# Fitting an antibody to ribosomal protein L30

How can a binder grip a surface crowded with arginines? This site mixes long, positively charged side chains with histidines, small polar residues and a hydrophobic patch. Burying a charge is costly without a partner, so a binder must balance charge pairing, hydrogen bonding and packing.

The target is 50S ribosomal protein L30 from Gemmatimonadota: MARNPVVGRQGPGHRAATIPAESEAKTLDVRQTRSSIGHPDTMRRTLRALGIRHHQQTVRVTNTESIRGMLYKVRHLIEVTPA

The starting binder is an antibody Fv: VH: QVQLKESGPGILQPSQTLSLTCSFSGFSDSELPEAVSWIRQPSGKGLEWLAHIYVGDRKSYNPSLKSRLKISKDTSNNQVFLKITSVDTADTATYYCVQGFDPYWGQGTSVTVSS VL: DIVLTQSPGSLAVSLGQRATISCRASESLYDDGENYLHWYQQKPGQPPKLLIYRASNLDSGIPDRFSGSGSRTDFTLTINPVEADDVATYYCQQDVDDPDTFGAGTKLEIK

Co-folded model of the target and the binder:
């Protein structure tokens, strides 16, 4: 029986977003909850490409494989909820 | 390298619908998905933003033109479209598509609405 | 809508001298560590060419005699030294909020 280790833990109160599978939700609400300051510019570009232009802004997206890939790149900066 | 090319009718008559196409290519696997915008410029005048379409299909429109604008995309063919209904001579301009927020601009396509 | 006010509307500068163009925004263009104010150069018959993005970042291939400064509401494009090839109209643009807006432009001439 194999278990995958928990990856990406950064300490108390700092957690990556859990991104629902397509079967769990067809659309998602995505909100930028953490600043992109000090992160690679590709993360800022990813947020803006999703339509998030402001810290704390929420956008609604279709839960496709390509969108989940983008959300994964910025998972530490966002909250994701089924919509 | 990213390349964008606008195409449109060149000349049309008042009250017709203007249909514009932006075709883009040259993306590398390492490039982020980018939003696409339409911007126009009447001859000798300033620049006016018309619309964005984002990767997640969110759309935004210039509020002064919103009732006449429709932006859409066909990702399988790397194309973005803009329609402007009920044109008049004030819509005469060069139309640009722009990809990204640190952007790549197309060469522009000239549109004349002739009365 | 965020209004961008450029000044001056036009200016004439001697070759080798410094040109300074101002852009003032009606609202702050700052978000998330960046100022979303961009500078473009446009020559007749050509699309706008990006010079400076996010206030102070020089675009690839642009000579370092172009520079941008400022934050929040007050921004400056500086060309030093001015060369003959710099005759153009310069626009500032913001994309911090919809609708994206442009300044009215500043026409640079050599005197």
């Amino acid at each position: 029986m194999a278990r995958n280790p928990v990856v990406g833990r950064q300490g108390p109160g700092h957690r990556a977003a859990t991104i629902p599978a397509e079967s769990e939700a067809k659309t998602l609400d995505v909100r930028q909850t953490r600043s992109s300051i000090g992160h690679p510019d590709t993360m800022r570009r990813t947020l803006r490409a999703l339509g998030i232009r402001h810290h704390q802004q929420t956008v609604r997206v279709t839960n496709t494989e390509s969108i989940r890939g983008m959300l994964y790149k910025v998972r530490h900066l966002i909250e994701v909820t089924p919509a | 390298q990213v390349q964008l090319k606008e195409s449109g009718p060149g000349i049309l008559q008042p009250s017709q619908t203007l249909s514009l196409t932006c075709s883009f290519s040259g993306f590398s696997d390492s490039e982020l998905p980018e939003a696409v915008s339409w911007i126009r410029q009447p001859s000798g005048k300033g620049l006016e933003w018309l619309a964005h379409i984002y990767v997640g299909d969110r759309k935004s429109y210039n509020p002064s033109l919103k009732s006449r604008l429709k932006i859409s995309k066909d990702t399988s063919n790397n194309q973005v479209f803009l329609k402007i209904t009920s044109v008049d001579t004030a819509d005469t301009a060069t139309y640009y598509c722009v990809q990204g927020f640190d952007p790549y601009w197309g060469q522009g396509t000239s549109v004349t609405v002739s009365s | 809508d965020i209004v961008l006010t450029q000044s001056p509307g036009s200016l004439a500068v001697s070759l080798g001298q410094r040109a300074t163009i101002s852009c003032r925004a009606s609202e702050s263009l700052y978000d998330d560590g960046e100022n979303y104010l961009h500078w473009y150069q446009q020559k007749p018959g050509q699309p706008p060419k990006l010079l400076i993005y996010r206030a102070s970042n020089l675009d690839s291939g642009i000579p370092d005699r172009f520079s941008g400064s400022g934050s929040r509401t007050d921004f400056t494009l500086t060309i030093n030294p001015v060369e003959a090839d710099d005759v153009a109209t310069y626009y500032c643009q913001q994309d911090v909020d919809d609708p994206d807006t442009f300044g009215a432009g500043t026409k640079l001439e050599i005197k």

Every structure and every effect on binding described here comes from computation, with no experiment behind it. Heavy and light chain residues carry the prefixes H: and L: and are numbered sequentially along each chain; unprefixed residues belong to the target. Each mutant is made from, and compared with, the incumbent, the best design so far.

## 1. H:Pro33Ser/L:Tyr36Gln/L:Val96His

Problem: What do polar replacements in CDR-H1, CDR-L1 and CDR-L3 do together?

Solution: Predicted affinity falls. L:Tyr36 hydrogen-bonds to Arg44 and packs against Arg48, whereas glutamine only grazes Arg48. H:Ser33 loses proline's faint contact with Ala49 and Met70, while L:His96 keeps the backbone hydrogen bond to His54 and adds packing. Losing tyrosine is a plausible cause, though it is not isolated here.

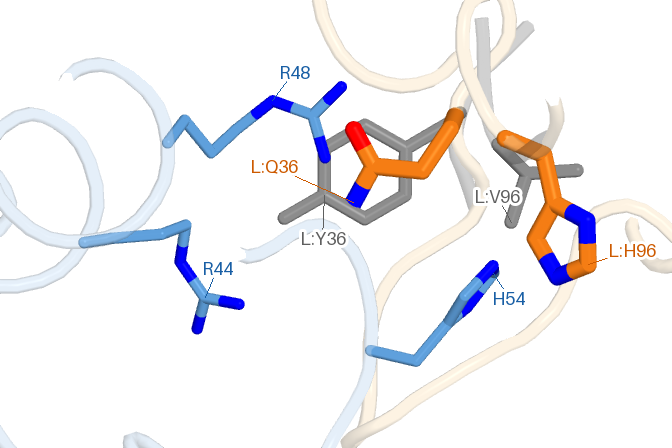
L:Val96His and L:Tyr36Gln near Arg44, Arg48 and His54, with old side chains gray, new ones orange and target residues blue. Here and below, any dashes link polar atoms that lie close in one sampled model; the text follows the consensus of the predictions, so the two can differ.

## 2. L:Asp31Phe

Problem: Can an aromatic ring replace an acid in CDR-L1?

Solution: The modelled interaction gets stronger. Aspartate packs against His54 and hydrogen-bonds to the His55 backbone; phenylalanine gives up that bond but lies along Arg53, His54 and His55. Broader packing on this loop apparently outweighs polar losses elsewhere, including the salt bridge from L:Arg54 to Asp41. This mutant becomes the incumbent.

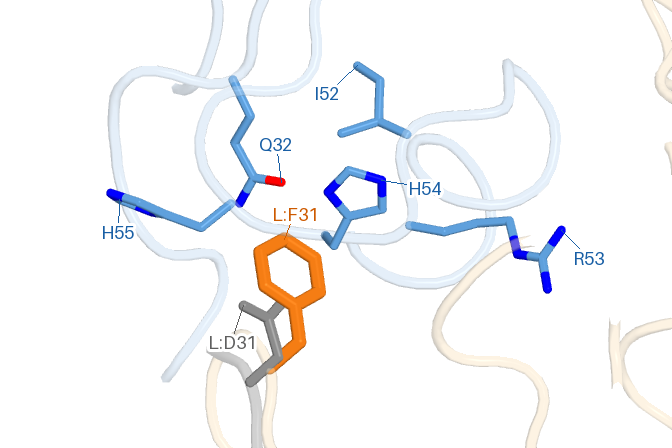
L:Asp31Phe beside Gln32, Arg53, His54 and His55.

## 3. H:Val55Phe/L:Tyr30Met/L:Arg54His

Problem: How does a bulkier CDR-H2 residue fare alongside changes in CDR-L1 and CDR-L2?

Solution: Predicted affinity falls sharply, and the binder cannot be placed reliably. In the incumbent, H:Val55 shares a backbone hydrogen bond with Ala49 and rests on Met70, L:Tyr30 brushes Ile37, and L:Arg54 lies against the like-charged Arg44. Phenylalanine might crowd the valine's niche, but the blame cannot be assigned.

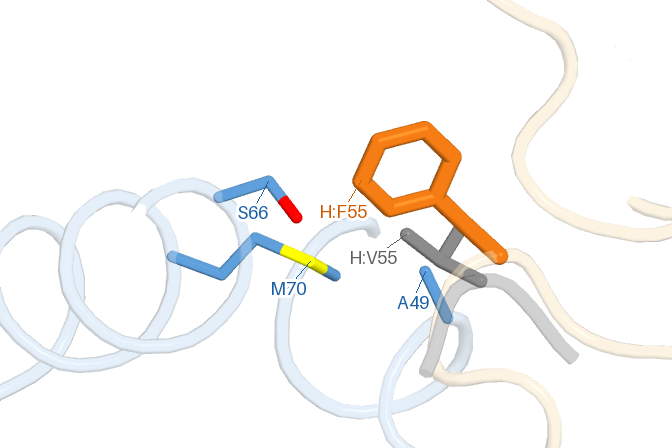
H:Val55Phe near Ala49, Ser66 and Met70.

## 4. L:Glu34Gly

Problem: Is this CDR-L1 side chain dispensable?

Solution: Removing it is predicted to impair binding. Glutamate only skims Arg44, yet with glycine the L:Tyr36 hydrogen bond to Arg44 and the H:Glu34 salt bridge to Arg45 disappear. New contacts with Thr62 and Asp41 do not compensate. Glycine may loosen the loop, or the arginines may miss the nearby negative charge.

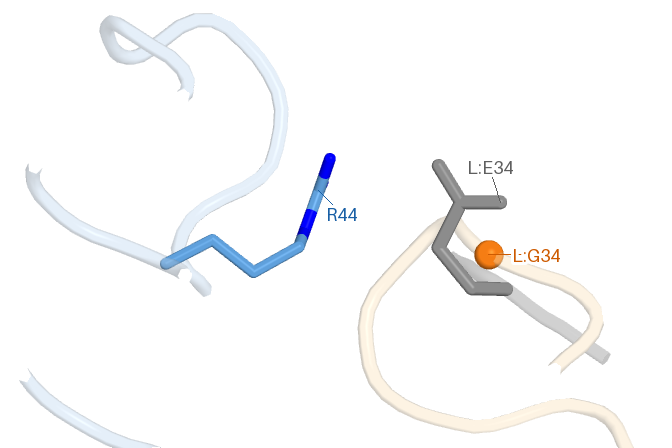
L:Glu34Gly beside Arg44.

## 5. L:Tyr36Trp

Problem: Does a larger ring suit this CDR-L1 position?

Solution: The modelled interaction gets weaker. Tryptophan packs against Arg44 and Arg48 but loses tyrosine's hydrogen bond to Arg44. Even a new salt bridge from L:Glu34 to Arg44 does not make up the difference, suggesting that tyrosine's hydroxyl or exact shape matters.

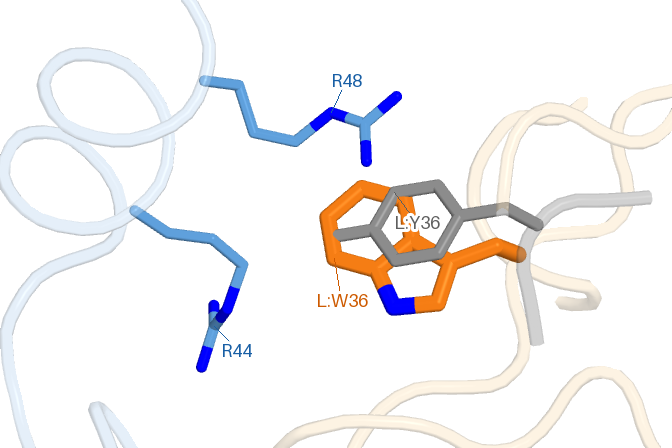
L:Tyr36Trp with Arg44 and Arg48.

## 6. L:Tyr36Asn

Problem: What about a small amide at the same position?

Solution: This is predicted to impair binding severely, and no dependable complex emerges. Asparagine can form hydrogen bonds, but is probably too short to reach Arg44 while covering Arg48 as tyrosine does.

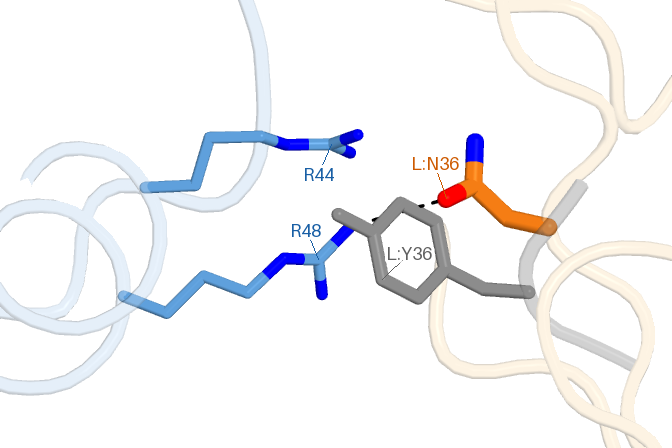
L:Tyr36Asn with Arg44 and Arg48.

## 7. H:Pro33Tyr/H:Gly56Thr/L:Asp97His

Problem: What follows from enlarging residues in CDR-H1, CDR-H2 and CDR-L3?

Solution: Predicted affinity rises. H:Gly56 merely brushes Thr62 and Ile67, while threonine packs against Leu50, Val61, Ile67 and Met70. H:Tyr33 makes light contact with Ala49, Met70 and Lys73, where proline had no steady partner. L:His97 still packs on His54, without aspartate's hydrogen bond. Filling the hydrophobic patch is an attractive explanation, but the credit belongs to the set, and all three are carried forward.

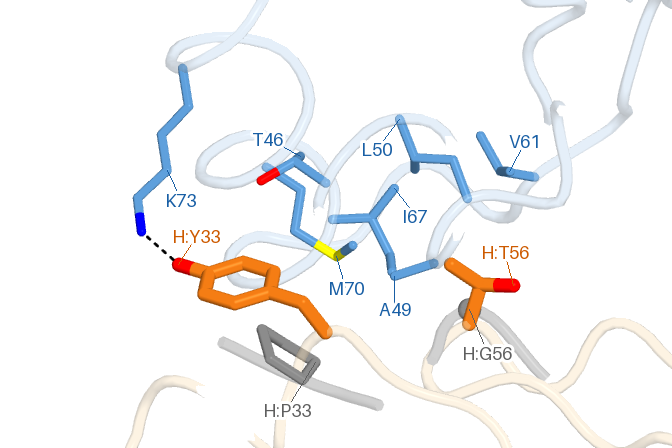
H:Gly56Thr and H:Pro33Tyr near Ala49, Leu50, Val61, Ile67, Met70 and Lys73.

## 8. H:Arg58Lys

Problem: Are two positive side chains interchangeable in CDR-H2?

Solution: The exchange weakens the modelled interaction. Arginine packs against Val59 on a target strand; lysine instead hydrogen-bonds to the Gly51 backbone. With charge unchanged, the loss may reflect the packing offered by arginine's broad, flat end.

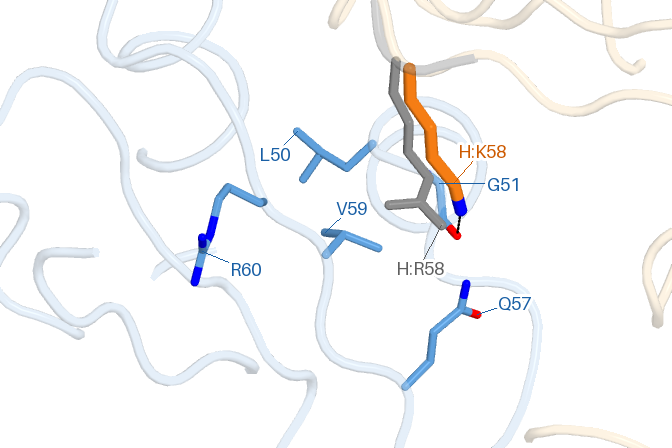
H:Arg58Lys near Gly51, Gln57 and Val59.

## 9. H:Ser30Glu

Problem: Does an extra acid in CDR-H1 help against this basic target?

Solution: Predicted affinity is essentially unchanged, so the incumbent stays. Serine grazes Arg45, and glutamate grazes Lys73 without forming a salt bridge. A charge this peripheral seems to contribute little.

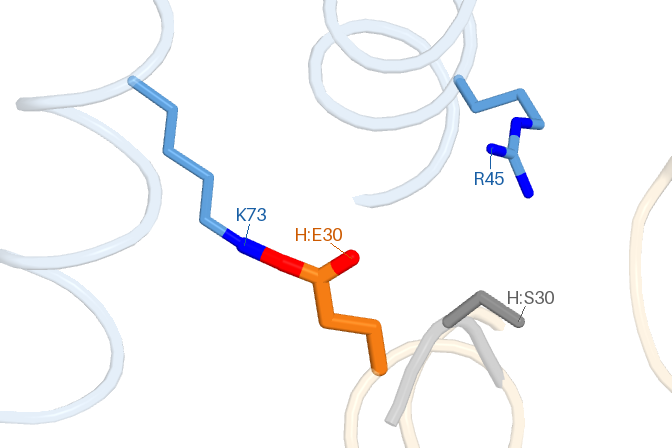
H:Ser30Glu near Arg45 and Lys73.

## 10. H:Ser30Glu/H:Arg58Lys/H:Phe101Tyr

Problem: What if those two substitutions are joined by a hydroxyl in CDR-H3?

Solution: The combination is predicted to impair binding. H:Phe101 packs against Arg48 and Arg53; tyrosine packs against Arg48 and Ala49 and hydrogen-bonds to the Arg48 backbone. H:Glu30 stays peripheral, and H:Lys58 retains little contact with Val59. Lysine is unfavorable alone, so tyrosine's own effect remains uncertain.

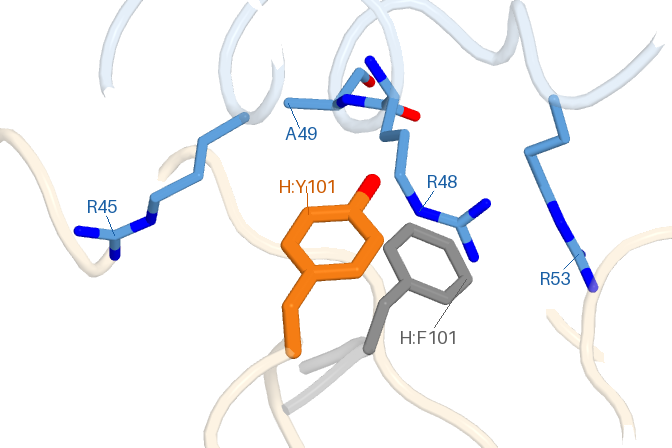
H:Phe101Tyr among Arg45, Arg48, Ala49 and Arg53.

## 11. L:Tyr36His

Problem: Can a smaller polar ring stand in for this tyrosine?

Solution: The modelled interaction gets much weaker. Histidine holds no steady target contact, losing both the Arg44 hydrogen bond and the Arg48 packing. Being aromatic and polar seems insufficient without tyrosine's reach.

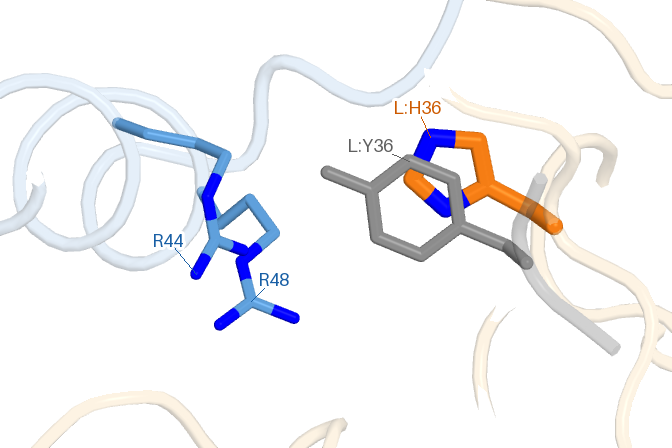
L:Tyr36His with Arg44 and Arg48.

## 12. L:Asp100Tyr

Problem: How does trading an acid for a ring play out in CDR-L3?

Solution: Predicted affinity falls steeply, leaving the binding geometry uncertain. L:Asp100 forms a salt bridge with Arg53, which neutral tyrosine cannot reproduce. The lost charge, the added bulk or both could be responsible.

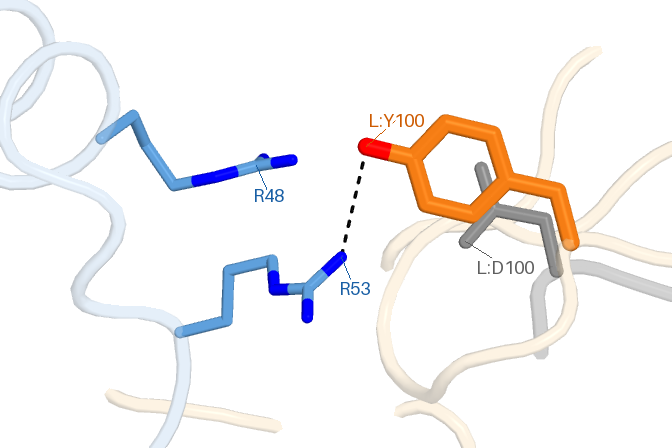
L:Asp100Tyr near Arg48 and Arg53.

## 13. L:Asp95Ser/L:Asp100Tyr

Problem: Does shrinking another CDR-L3 acid alter that result?

Solution: The pair is also predicted to impair binding greatly, with no reliable docking. In the incumbent, L:Asp95 forms a salt bridge with Arg48, and its backbone hydrogen-bonds to Arg48 and Arg53. Since L:Asp100Tyr alone causes a large loss, we learn only that serine does not rescue it.

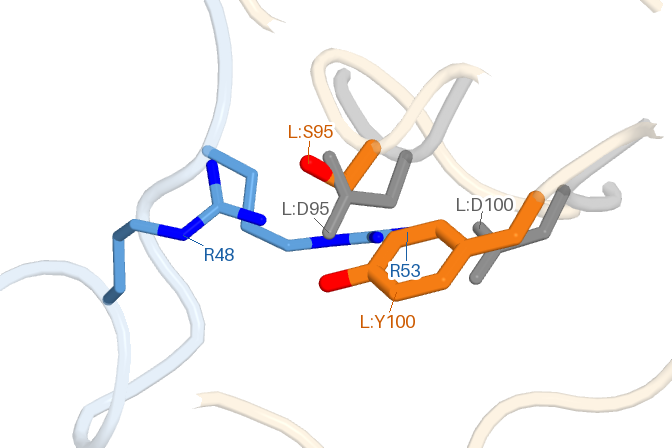
L:Asp95Ser/L:Asp100Tyr near Arg48 and Arg53, with the mutant laid onto the incumbent's pose.

## 14. H:Glu34Trp/L:Asp32Tyr/L:Arg54Trp

Problem: Can aromatics replace charged residues in CDR-H1, CDR-L1 and CDR-L2 at once?

Solution: The modelled interaction becomes far weaker, and the complex cannot be predicted with confidence. The substitutions remove the H:Glu34 salt bridge to Arg45, the L:Arg54 side chain beside Arg44, and the L:Asp32 carboxylate that hydrogen-bonds to Gln32, Ser35 and Ser36. Large rings could plausibly disrupt these polar sites, but their separate effects are unknown.

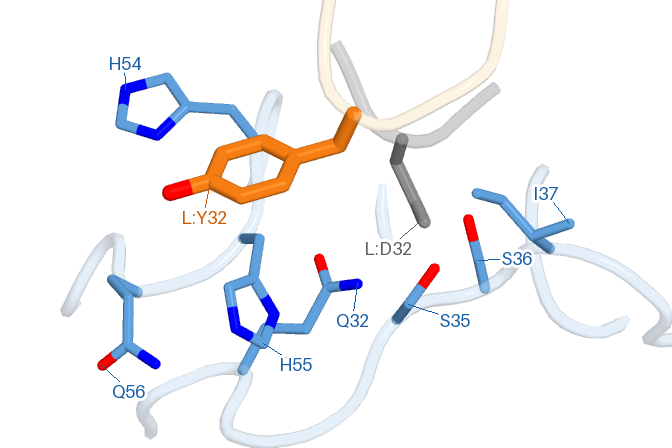
L:Asp32Tyr near Gln32, Ser35, Ser36 and His55.

## 15. H:Thr56Pro/L:Phe31Ser/L:Asp95Glu

Problem: What happens with a proline in CDR-H2, a smaller residue in CDR-L1 and a longer acid in CDR-L3?

Solution: Predicted affinity drops a long way, and no trustworthy arrangement is found. Proline may distort the loop where H:Thr56 meets the hydrophobic patch, serine lacks the ring covering Arg53 through His55, and glutamate shifts the charge paired with Arg48. Any of these could contribute.

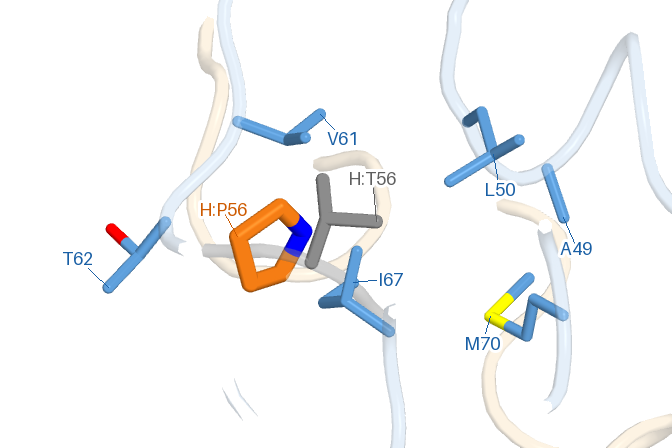
H:Thr56Pro near Leu50, Val61, Ile67 and Met70.

## 16. L:Tyr36Ser/L:Arg54Lys

Problem: How do smaller side chains in CDR-L1 and CDR-L2 fare together?

Solution: They weaken the modelled interaction markedly. Serine loses tyrosine's contacts with Arg44 and Arg48, and L:Lys54 sits near Arg48 instead of Arg44, still facing a like charge. L:Glu34 gains a salt bridge to Arg44, but the L:Asp95 backbone loses its bond to Arg48. The result fits the other L:Tyr36 replacements, though lysine may share responsibility.

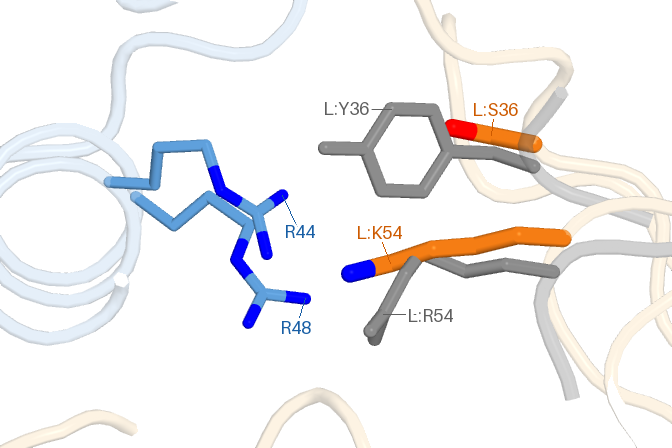
L:Arg54Lys and L:Tyr36Ser with Arg44 and Arg48.

## 17. L:Phe31Tyr/L:Asp95Ile

Problem: What comes of adding a hydroxyl in CDR-L1 while making a CDR-L3 acid hydrophobic?

Solution: The pair is predicted to improve binding. L:Tyr31 preserves the packing along Arg53, His54 and His55 and adds a hydrogen bond to Gln32. L:Ile95 keeps the backbone bond to Arg53 but loses the polar links to Arg48. That arginine now forms salt bridges with H:Asp102 and H:Glu34, the latter switching from Arg45. These new partners may make the light chain acid expendable, although neither substitution is tested alone. Both are kept.

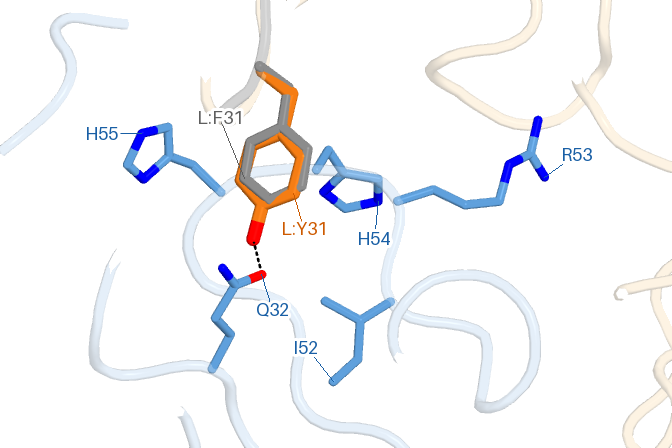
L:Phe31Tyr beside Gln32, Arg53, His54 and His55.

## What this target wants

Mutant 17 is the best design overall, with a confidently modelled interface and predicted binding far stronger than the start. It carries H:Pro33Tyr/H:Gly56Thr/L:Asp31Tyr/L:Asp95Ile/L:Asp97His.

Its sequence is: VH: QVQLKESGPGILQPSQTLSLTCSFSGFSDSELYEAVSWIRQPSGKGLEWLAHIYVTDRKSYNPSLKSRLKISKDTSNNQVFLKITSVDTADTATYYCVQGFDPYWGQGTSVTVSS VL: DIVLTQSPGSLAVSLGQRATISCRASESLYYDGENYLHWYQQKPGQPPKLLIYRASNLDSGIPDRFSGSGSRTDFTLTINPVEADDVATYYCQQIVHDPDTFGAGTKLEIK

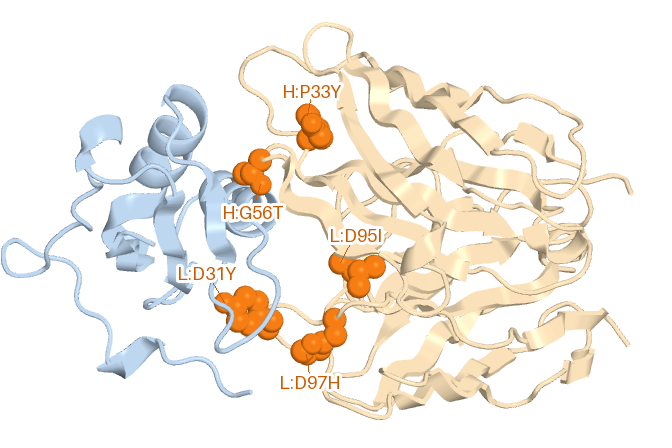
The final complex, with the target pale blue, the binder pale orange and side chains that differ from the start as orange spheres.

The predictions favor acids placed directly against the arginines: L:Asp98 and L:Asp100 at Arg53, H:Glu34 at Arg48, and H:Asp102 at Arg44 and Arg48. L:Asp32 supplies hydrogen bonds to Gln32, Ser35 and Ser36. Of these acids, only L:Asp100 is probed alone.

They also favor packing around those polar anchors: an aromatic ring at L:31 along the loop from Arg53 to His55, H:Phe101 against Arg48 and Arg53, compact H:Val55 and H:Thr56 on the hydrophobic patch around Met70, and arginine over lysine at H:58. Tyrosine is preferred at L:36, where every mutant replacing it has lower predicted affinity, although it is not among the final model's main contacts.

The predictions discourage glycine at L:34, tyrosine at L:100 and replacing several charged residues with large rings at once, and they show no reward for an extra acid at peripheral H:30. The modelled target is best served by well-placed charges with closely fitting side chains around them.